Single swaps in a nanobody designed against a Chlamydiota acylphosphatase

Target, acylphosphatase from Chlamydiota: MHDEATYFLFRGRVQGVFFRATAKEIADRAGIKGFVRNLPGGEVELLAQGTQAQRAKLEKELLSAFCCTLVKKESRPLERSFDGFKIEF

Starting nanobody binder, numbered sequentially along the chain: DVQLVESGGGLVQPGGSLRLSCAASGDIFSSLSMGWYRQAPGKQRELVATIMINGNTWYADSVKGRFTISRDNAKNTVYLQMNSLRPEDTAVYYCNAEERVGYSTTADYWGQGTLVTVSS

The two are predicted to dock like this:
């Protein structure tokens, strides 16, 4: 049972470049729950509920595929349940 | 606005190859990131490949090593070269473009799709 999630904040060329779509595809294949969302000002936030290995794979693939930096990574308690992984707005 | 038109689908035997093309109208092609999705009957649409303005690419694990996405900005066209095709690659393939249009806002543009059938 995964009672925790990891919050990520990505900065860089992350909006309008298939970042959210790529994150969702990776998450869906891995069974990761949570969301990804564009923020005002050009950053993207992502919340991932899964094993440490699954979350690490998602992080590594996104950082490898995009010209971006990870500016925040923190454990968070789950504030709501997730039905899979969603692009939110 | 942008119109996207796919071509190159068809029937092919397993192990064969096809090249899909997606022609984009408009002057902003060089500012768009482009991608290919596919949707098999009864399944959710999945992203298979993307190409950014700078040429960086991403591929889904299911197609890595077999599919290659490329772009030709002079022709406003993106390509998906599909090699070593398998029956599970059978799907309607959609070209998609994403554009940032405002604070946290993007626009999506979609083609009508081209059918690829891989069958012996």
């Amino acid at each position: 049972m995964h009672d925790e999630a990891t919050y990520f904040l990505f900065r860089g060329r992350v909006q309008g470049v298939f970042f959210r779509a790529t994150a969702k595809e990776i998450a869906d294949r891995a069974g990761i729950k949570g969301f990804v969302r564009n923020l005002p000002g050009g950053e993207v936030e992502l919340l991932a509920q899964g094993t440490q290995a699954q979350r690490a794979k998602l992080e590594k693939e996104l950082l490898s595929a995009f010209c971006c930096t990870l500016v925040k990574k923190e454990s968070r308690p789950l504030e709501r349940s997730f039905d899979g992984f969603k692009i939110e707005f | 606005d942008v119109q996207l038109v796919e071509s190159g689908g068809g029937l092919v035997q397993p192990g064969g190859s096809l090249r899909l093309s997606c022609a984009a109208s408009g002057d902003i092609f060089s500012s768009l990131s482009m991608g290919w999705y596919r949707q098999a009957p009864g399944k959710q649409r999945e992203l298979v490949a993307t190409i950014m303005i700078n040429g960086n690419t991403w591929y889904a694990d299911s197609v890595k090593g077999r599919f290659t996405i490329s772009r030709d900005n002079a022709k406003n066209t993106v390509y998906l070269q599909m090699n070593s095709l398998r029956p599970e690659d059978t799907a309607v393939y959609y070209c998609n473009a994403e554009e940032r249009v405002g604070y946290s806002t993007t626009a999506d543009y979609w083609g009508q799709g081209t059918l690829v059938t891989v069958s012996s």

Nothing here was measured; every structure and outcome is a computed prediction.

1. In the T106V variant, the binder's predicted hold on the target was weaker than that of the reference (the best design so far, here the starting one). In CDR3, T106 had hydrogen-bonded to target R20. Valine, lacking a hydroxyl, rested against target G16 instead, and binder E98 lost its bond to the G16 backbone.

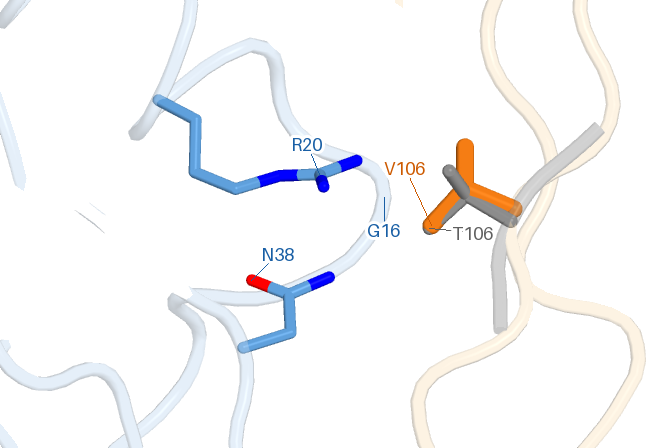
The T106V swap beside target G16, R20 and N38, with the old side chain gray, the new one orange and target residues blue. The close-ups each come from a single predicted structure, whose polar contacts are dashed; the text follows the consensus of the predictions, so the two can differ.

2. The predicted consequence of T106W was greatly weakened binding. The variant could not be placed reliably on the target, perhaps because the bulky indole did not fit where threonine had met target R20.

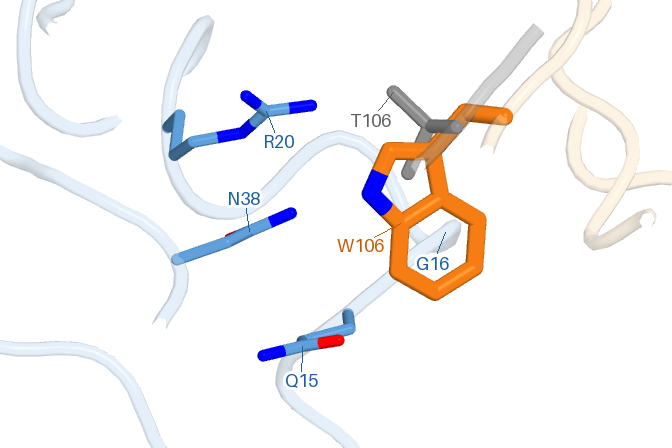
The T106W swap with target Q15, G16, R20 and N38.

3. T50E gave a far looser predicted binder than the reference. T50, in CDR2, had lain against target F18, and with glutamate no dependable complex emerged. A longer, charged side chain probably suited this aromatic contact poorly.

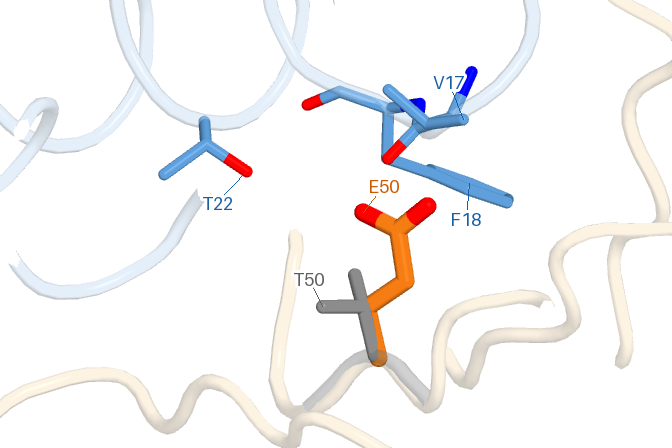
T50E laid onto the earlier design's pose, with target V17, F18 and T22.

4. Bearing E98T, the binder was predicted to bind much less strongly, and its placement became uncertain. E98, in CDR3, had hydrogen-bonded to the backbone of target G16, V17 and F18 and formed a salt bridge with target R20. Short, neutral threonine presumably could not replace a carboxylate reaching into this loop.

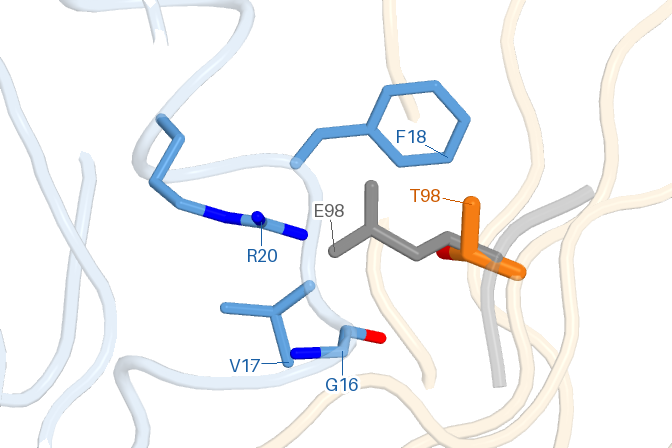
E98T laid onto the earlier design's pose, with target G16, V17, F18 and R20.

5. The S33M variant was predicted to associate far less readily than the reference. S33, in CDR1, had nestled against target V17 and F18. Methionine left no trustworthy binding arrangement, suggesting that space there was tight.

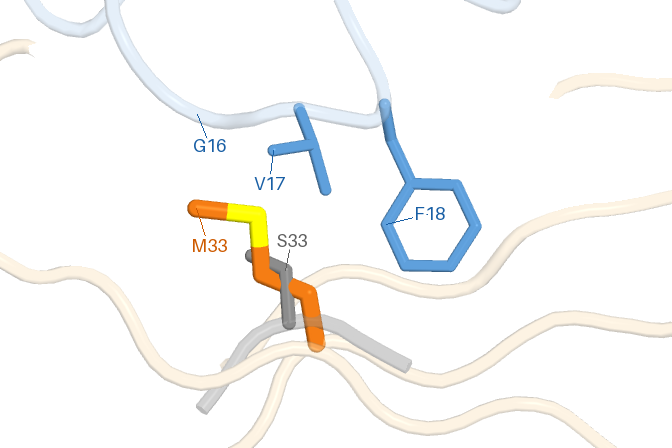
The S33M swap with target G16, V17 and F18.

6. With G102Q, the predicted hold was essentially unchanged, and the reference was kept. This CDR3 glycine had only grazed target Q15, and glutamine found no lasting partner. Binder R100 lost its hydrogen bond to Q15 at no evident cost.

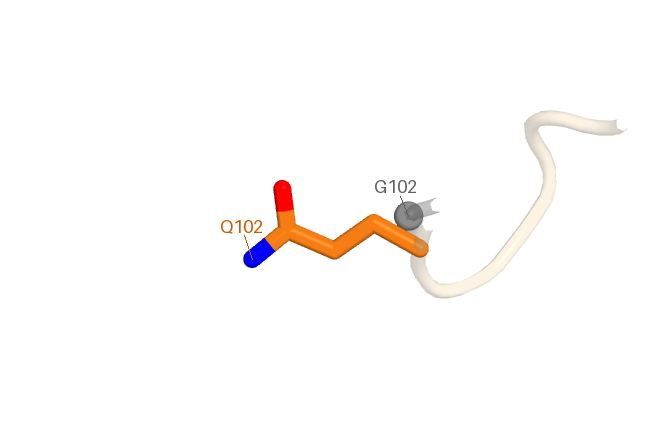
The G102Q swap, with no target residue near enough to be drawn.

7. The predicted consequence of R100Q was preserved binding, so the reference stayed. Glutamine kept this CDR3 arginine's contact and hydrogen bond with target Q15, implying that the charge was dispensable. Binder W58 gained a bond to target E61, while binder E98 lost those to the target backbone at G16 and V17.

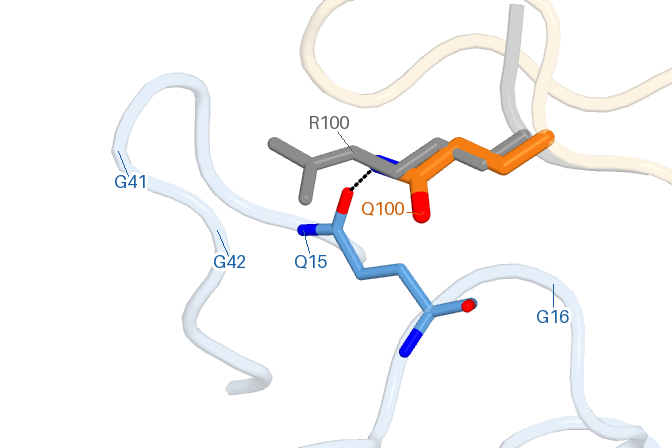
The R100Q swap with target Q15, G16, G41 and G42.

8. T106R produced a looser predicted binder than the reference. Threonine's hydrogen bond to target R20 gave way to a glancing contact, and binder S104 lost touch with target N38 and L39. Both bulk and repulsion between the arginines may have contributed.

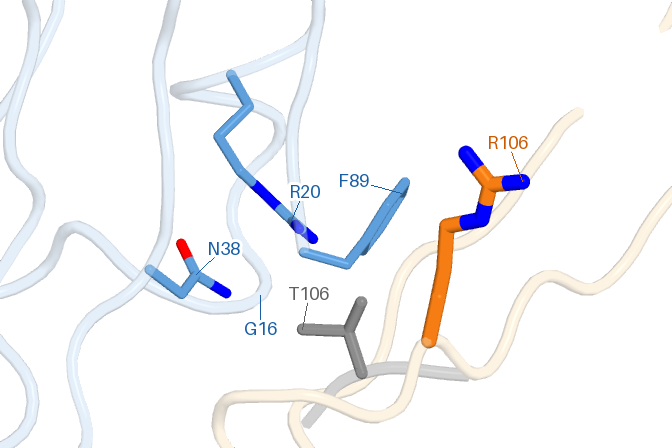
The T106R swap with target G16, R20, N38 and F89.

9. Carrying W58Y, the binder was predicted to bind far less strongly. W58, in CDR2, had covered target helix residues T22, E25 and A65. Tyrosine yielded no reliable complex, suggesting that a smaller aromatic ring could not replace the broad indole.

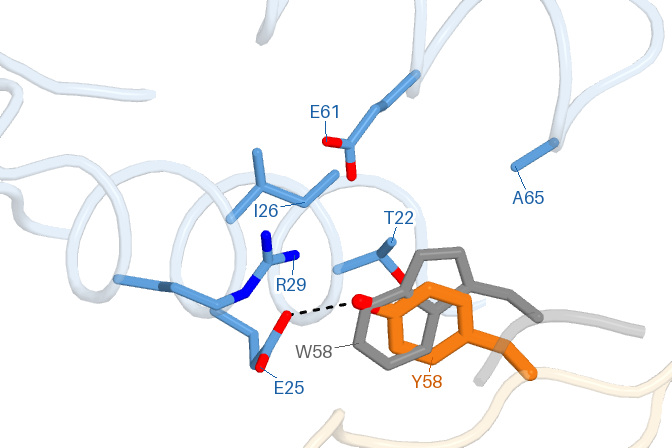
The W58Y swap with target T22, E25, I26, R29, E61 and A65.

10. The S104G variant was predicted to associate more readily and became the reference. The CDR3 serine had leaned on target N38, L39 and P40; glycine instead hydrogen-bonded through its backbone to target Q15, and binder Y103 settled against target G41 and G42. Glycine's flexibility may have let the loop reseat, outweighing the loss of binder D61's salt bridge to target K57 and binder R100's bond to Q15.

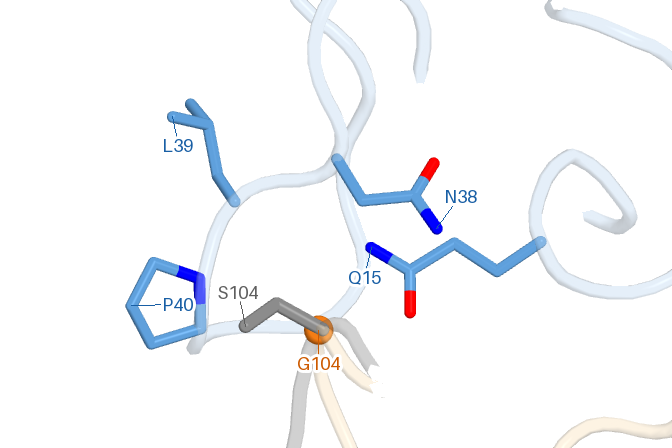
The S104G swap with target Q15, N38, L39 and P40.

11. In the S33R variant, the predicted hold was far weaker, with no credible placement on the target. In the new reference, serine touched target V17 and F18 and hydrogen-bonded to the backbone of target G16. Arginine, like methionine, was probably too large.

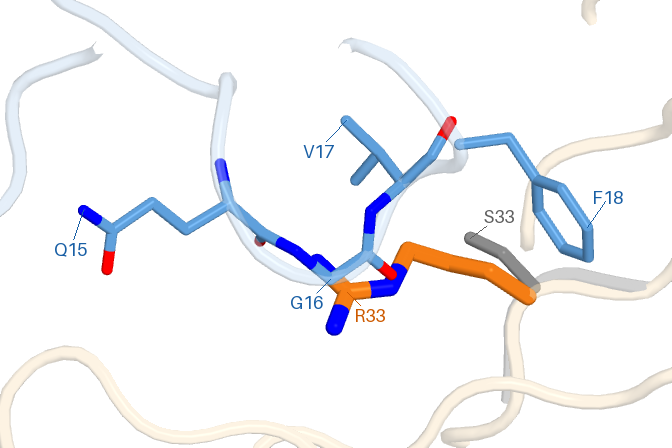
S33R laid onto the earlier design's pose, with target Q15, G16, V17 and F18.

12. The predicted consequence of T106V, now alongside G104, was preserved binding, and the reference was retained. Valine again gave up the bond to target R20 but touched target Q15 as well as G16. That added contact may explain the difference from trial 1; the hydroxyl's value seemed to depend on the surrounding loop.

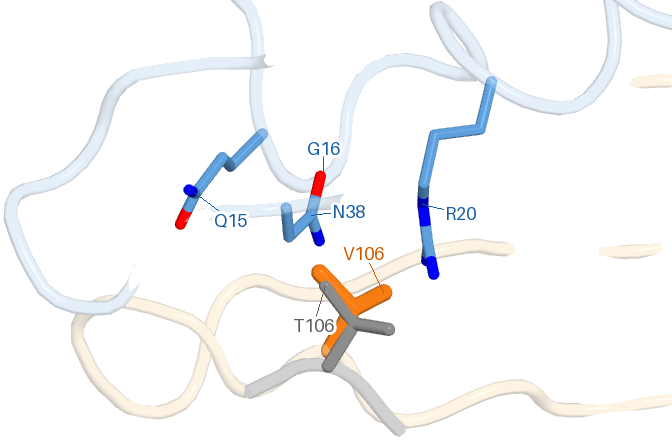
The T106V swap with target Q15, G16, R20 and N38.

13. I53S gave a tighter predicted binder and was carried forward. The CDR2 isoleucine had made no consistent target contact, whereas serine hydrogen-bonded to target R13, a plausible source of the gain. Binder W58 also added contact with target I26 and a bond to target E61, while binder S33 lost its bond to target G16.

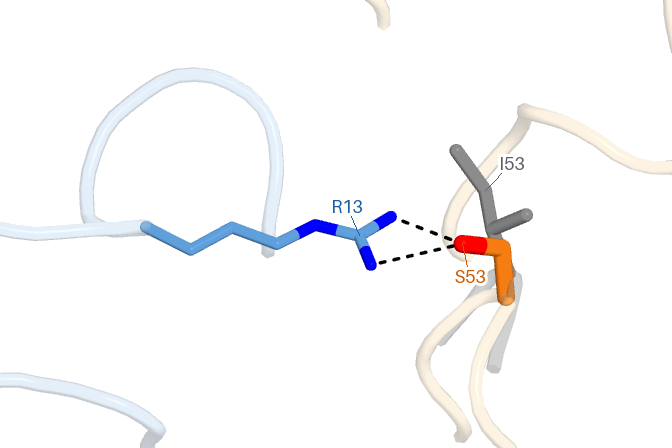
The I53S swap with target R13.

14. Bearing E98I, the binder was predicted to bind less strongly. Isoleucine still touched target G16 and F18 but forfeited the bonds to the target backbone and the salt bridge to target R20. Together with E98T, this suggested that nonpolar contact only partly replaced glutamate's polar interactions.

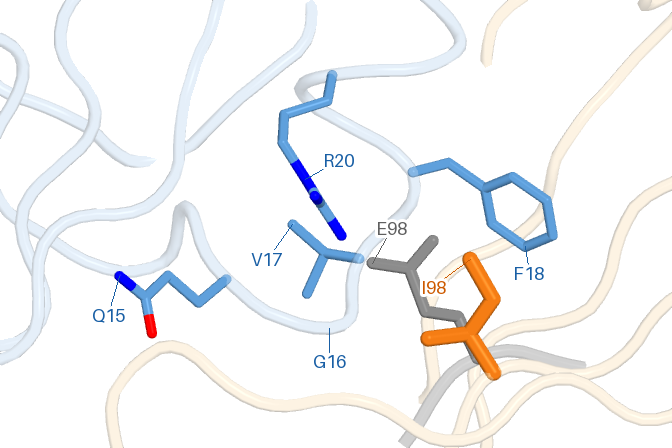
The E98I swap with target Q15, G16, V17, F18 and R20.

15. The G102D variant was predicted to associate about as readily as the reference and was not adopted. Aspartate, like glycine, merely brushed target Q15, consistent with a position at the fringe of the interface.

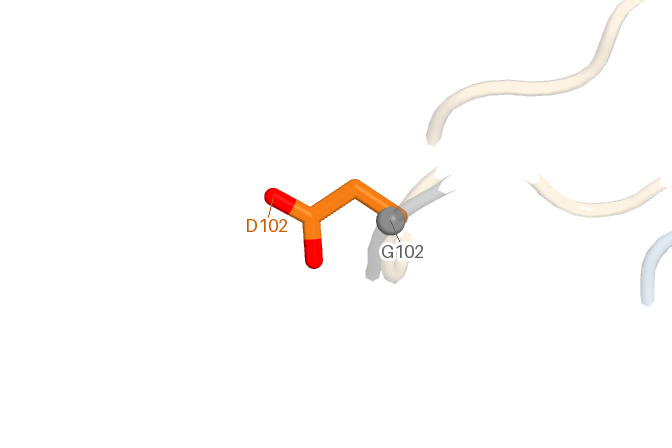
The G102D swap, with no target residue within drawing range.

16. With M52Q, the predicted hold was stronger, and this variant became the reference. The CDR2 methionine had touched target R13, V17 and F66. Glutamine kept the V17 and F66 contacts and hydrogen-bonded to the backbone of target A65, although binder E98 lost its bond to target G16. Similar reach with a polar tip probably accounted for the gain.

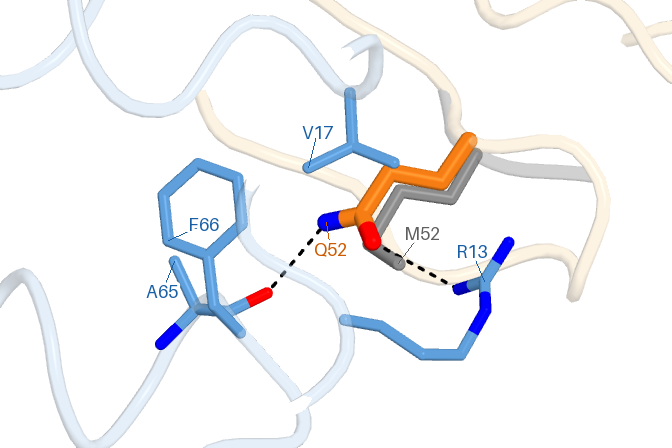
The M52Q swap with target R13, V17, A65 and F66.

17. The predicted consequence of Y103K was preserved binding, and tyrosine was kept. Lysine lay against target G41 and G42 as the CDR3 tyrosine had, and binder T106 gained contact with target Q15. An aromatic ring appeared unnecessary here.

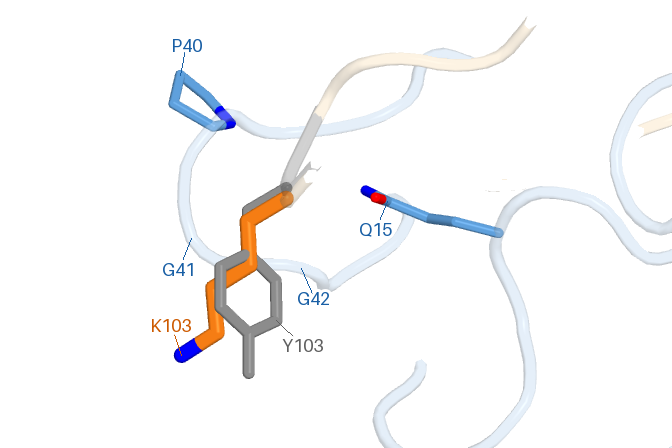
The Y103K swap with target Q15, P40, G41 and G42.

18. S33A made a looser predicted binder than the reference. Alanine kept serine's contacts with target V17 and F18, and binder E98 regained its bond to target G16, so the contacts did not explain the decline. The missing hydroxyl may have mattered.

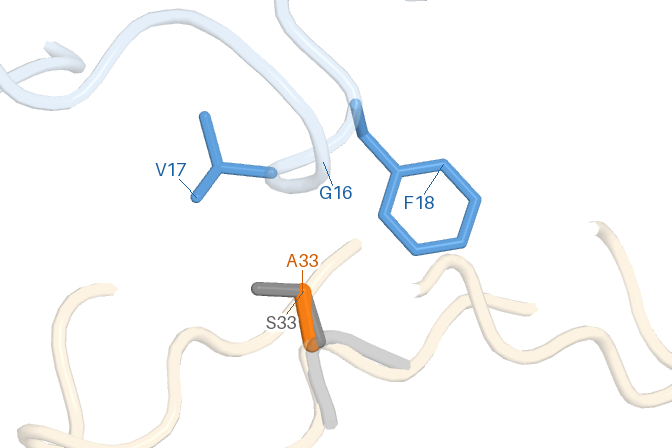
The S33A swap with target G16, V17 and F18.

19. Carrying W58D, the binder was predicted to bind much less strongly, and no dependable complex was found. Tryptophan had spanned target T22, E25, I26 and A65 and hydrogen-bonded to target E61. Aspartate offered far less surface and was probably also repelled by those glutamates.

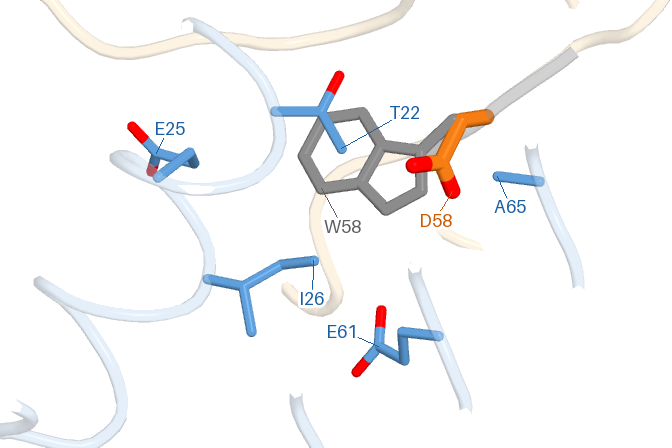
W58D laid onto the earlier design's pose, with target T22, E25, I26, E61 and A65.

The best design combined S104G, I53S and M52Q, had a confidently modelled interface, and was predicted to bind far better than the start.

Final binder: DVQLVESGGGLVQPGGSLRLSCAASGDIFSSLSMGWYRQAPGKQRELVATIQSNGNTWYADSVKGRFTISRDNAKNTVYLQMNSLRPEDTAVYYCNAEERVGYGTTADYWGQGTLVTVSS

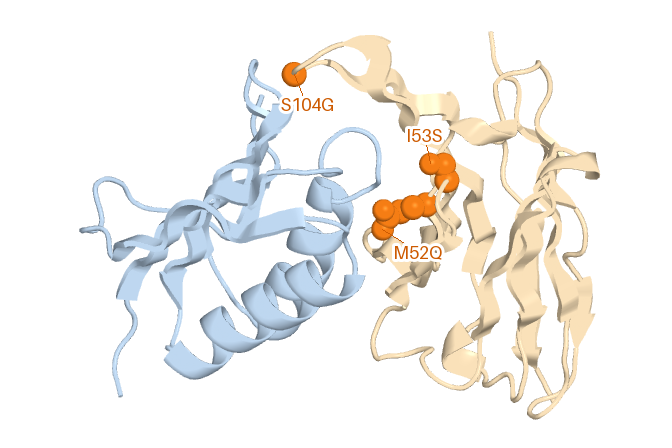
The final complex, with the target pale blue, the binder pale orange and side chains that differ from the start as orange spheres.

For this target, the predictions favored a close fit around its G16–F18 loop and broad cover of the neighboring helices. On the binder, that meant glutamate at 98 to bond with the loop's backbone, serine at 33 and threonine at 50 against target F18, and tryptophan at 58 across the helices. Every replacement tried at these positions lowered predicted binding. Binder L47 and N96 also touched F18 but were never varied.

Around this core, the predictions favored glutamine at binder position 52 for the backbone of target A65, serine at 53 for target R13, and glycine at 104, whose backbone bonded to target Q15. Position 106 suited a small side chain, with valine matching threonine only once G104 was present, while 100, 102 and 103 tolerated the swaps tried. The predictions argued against bulk at 33 or 106, glutamate at 50, loss of the carboxylate at 98, and a smaller side chain at 58.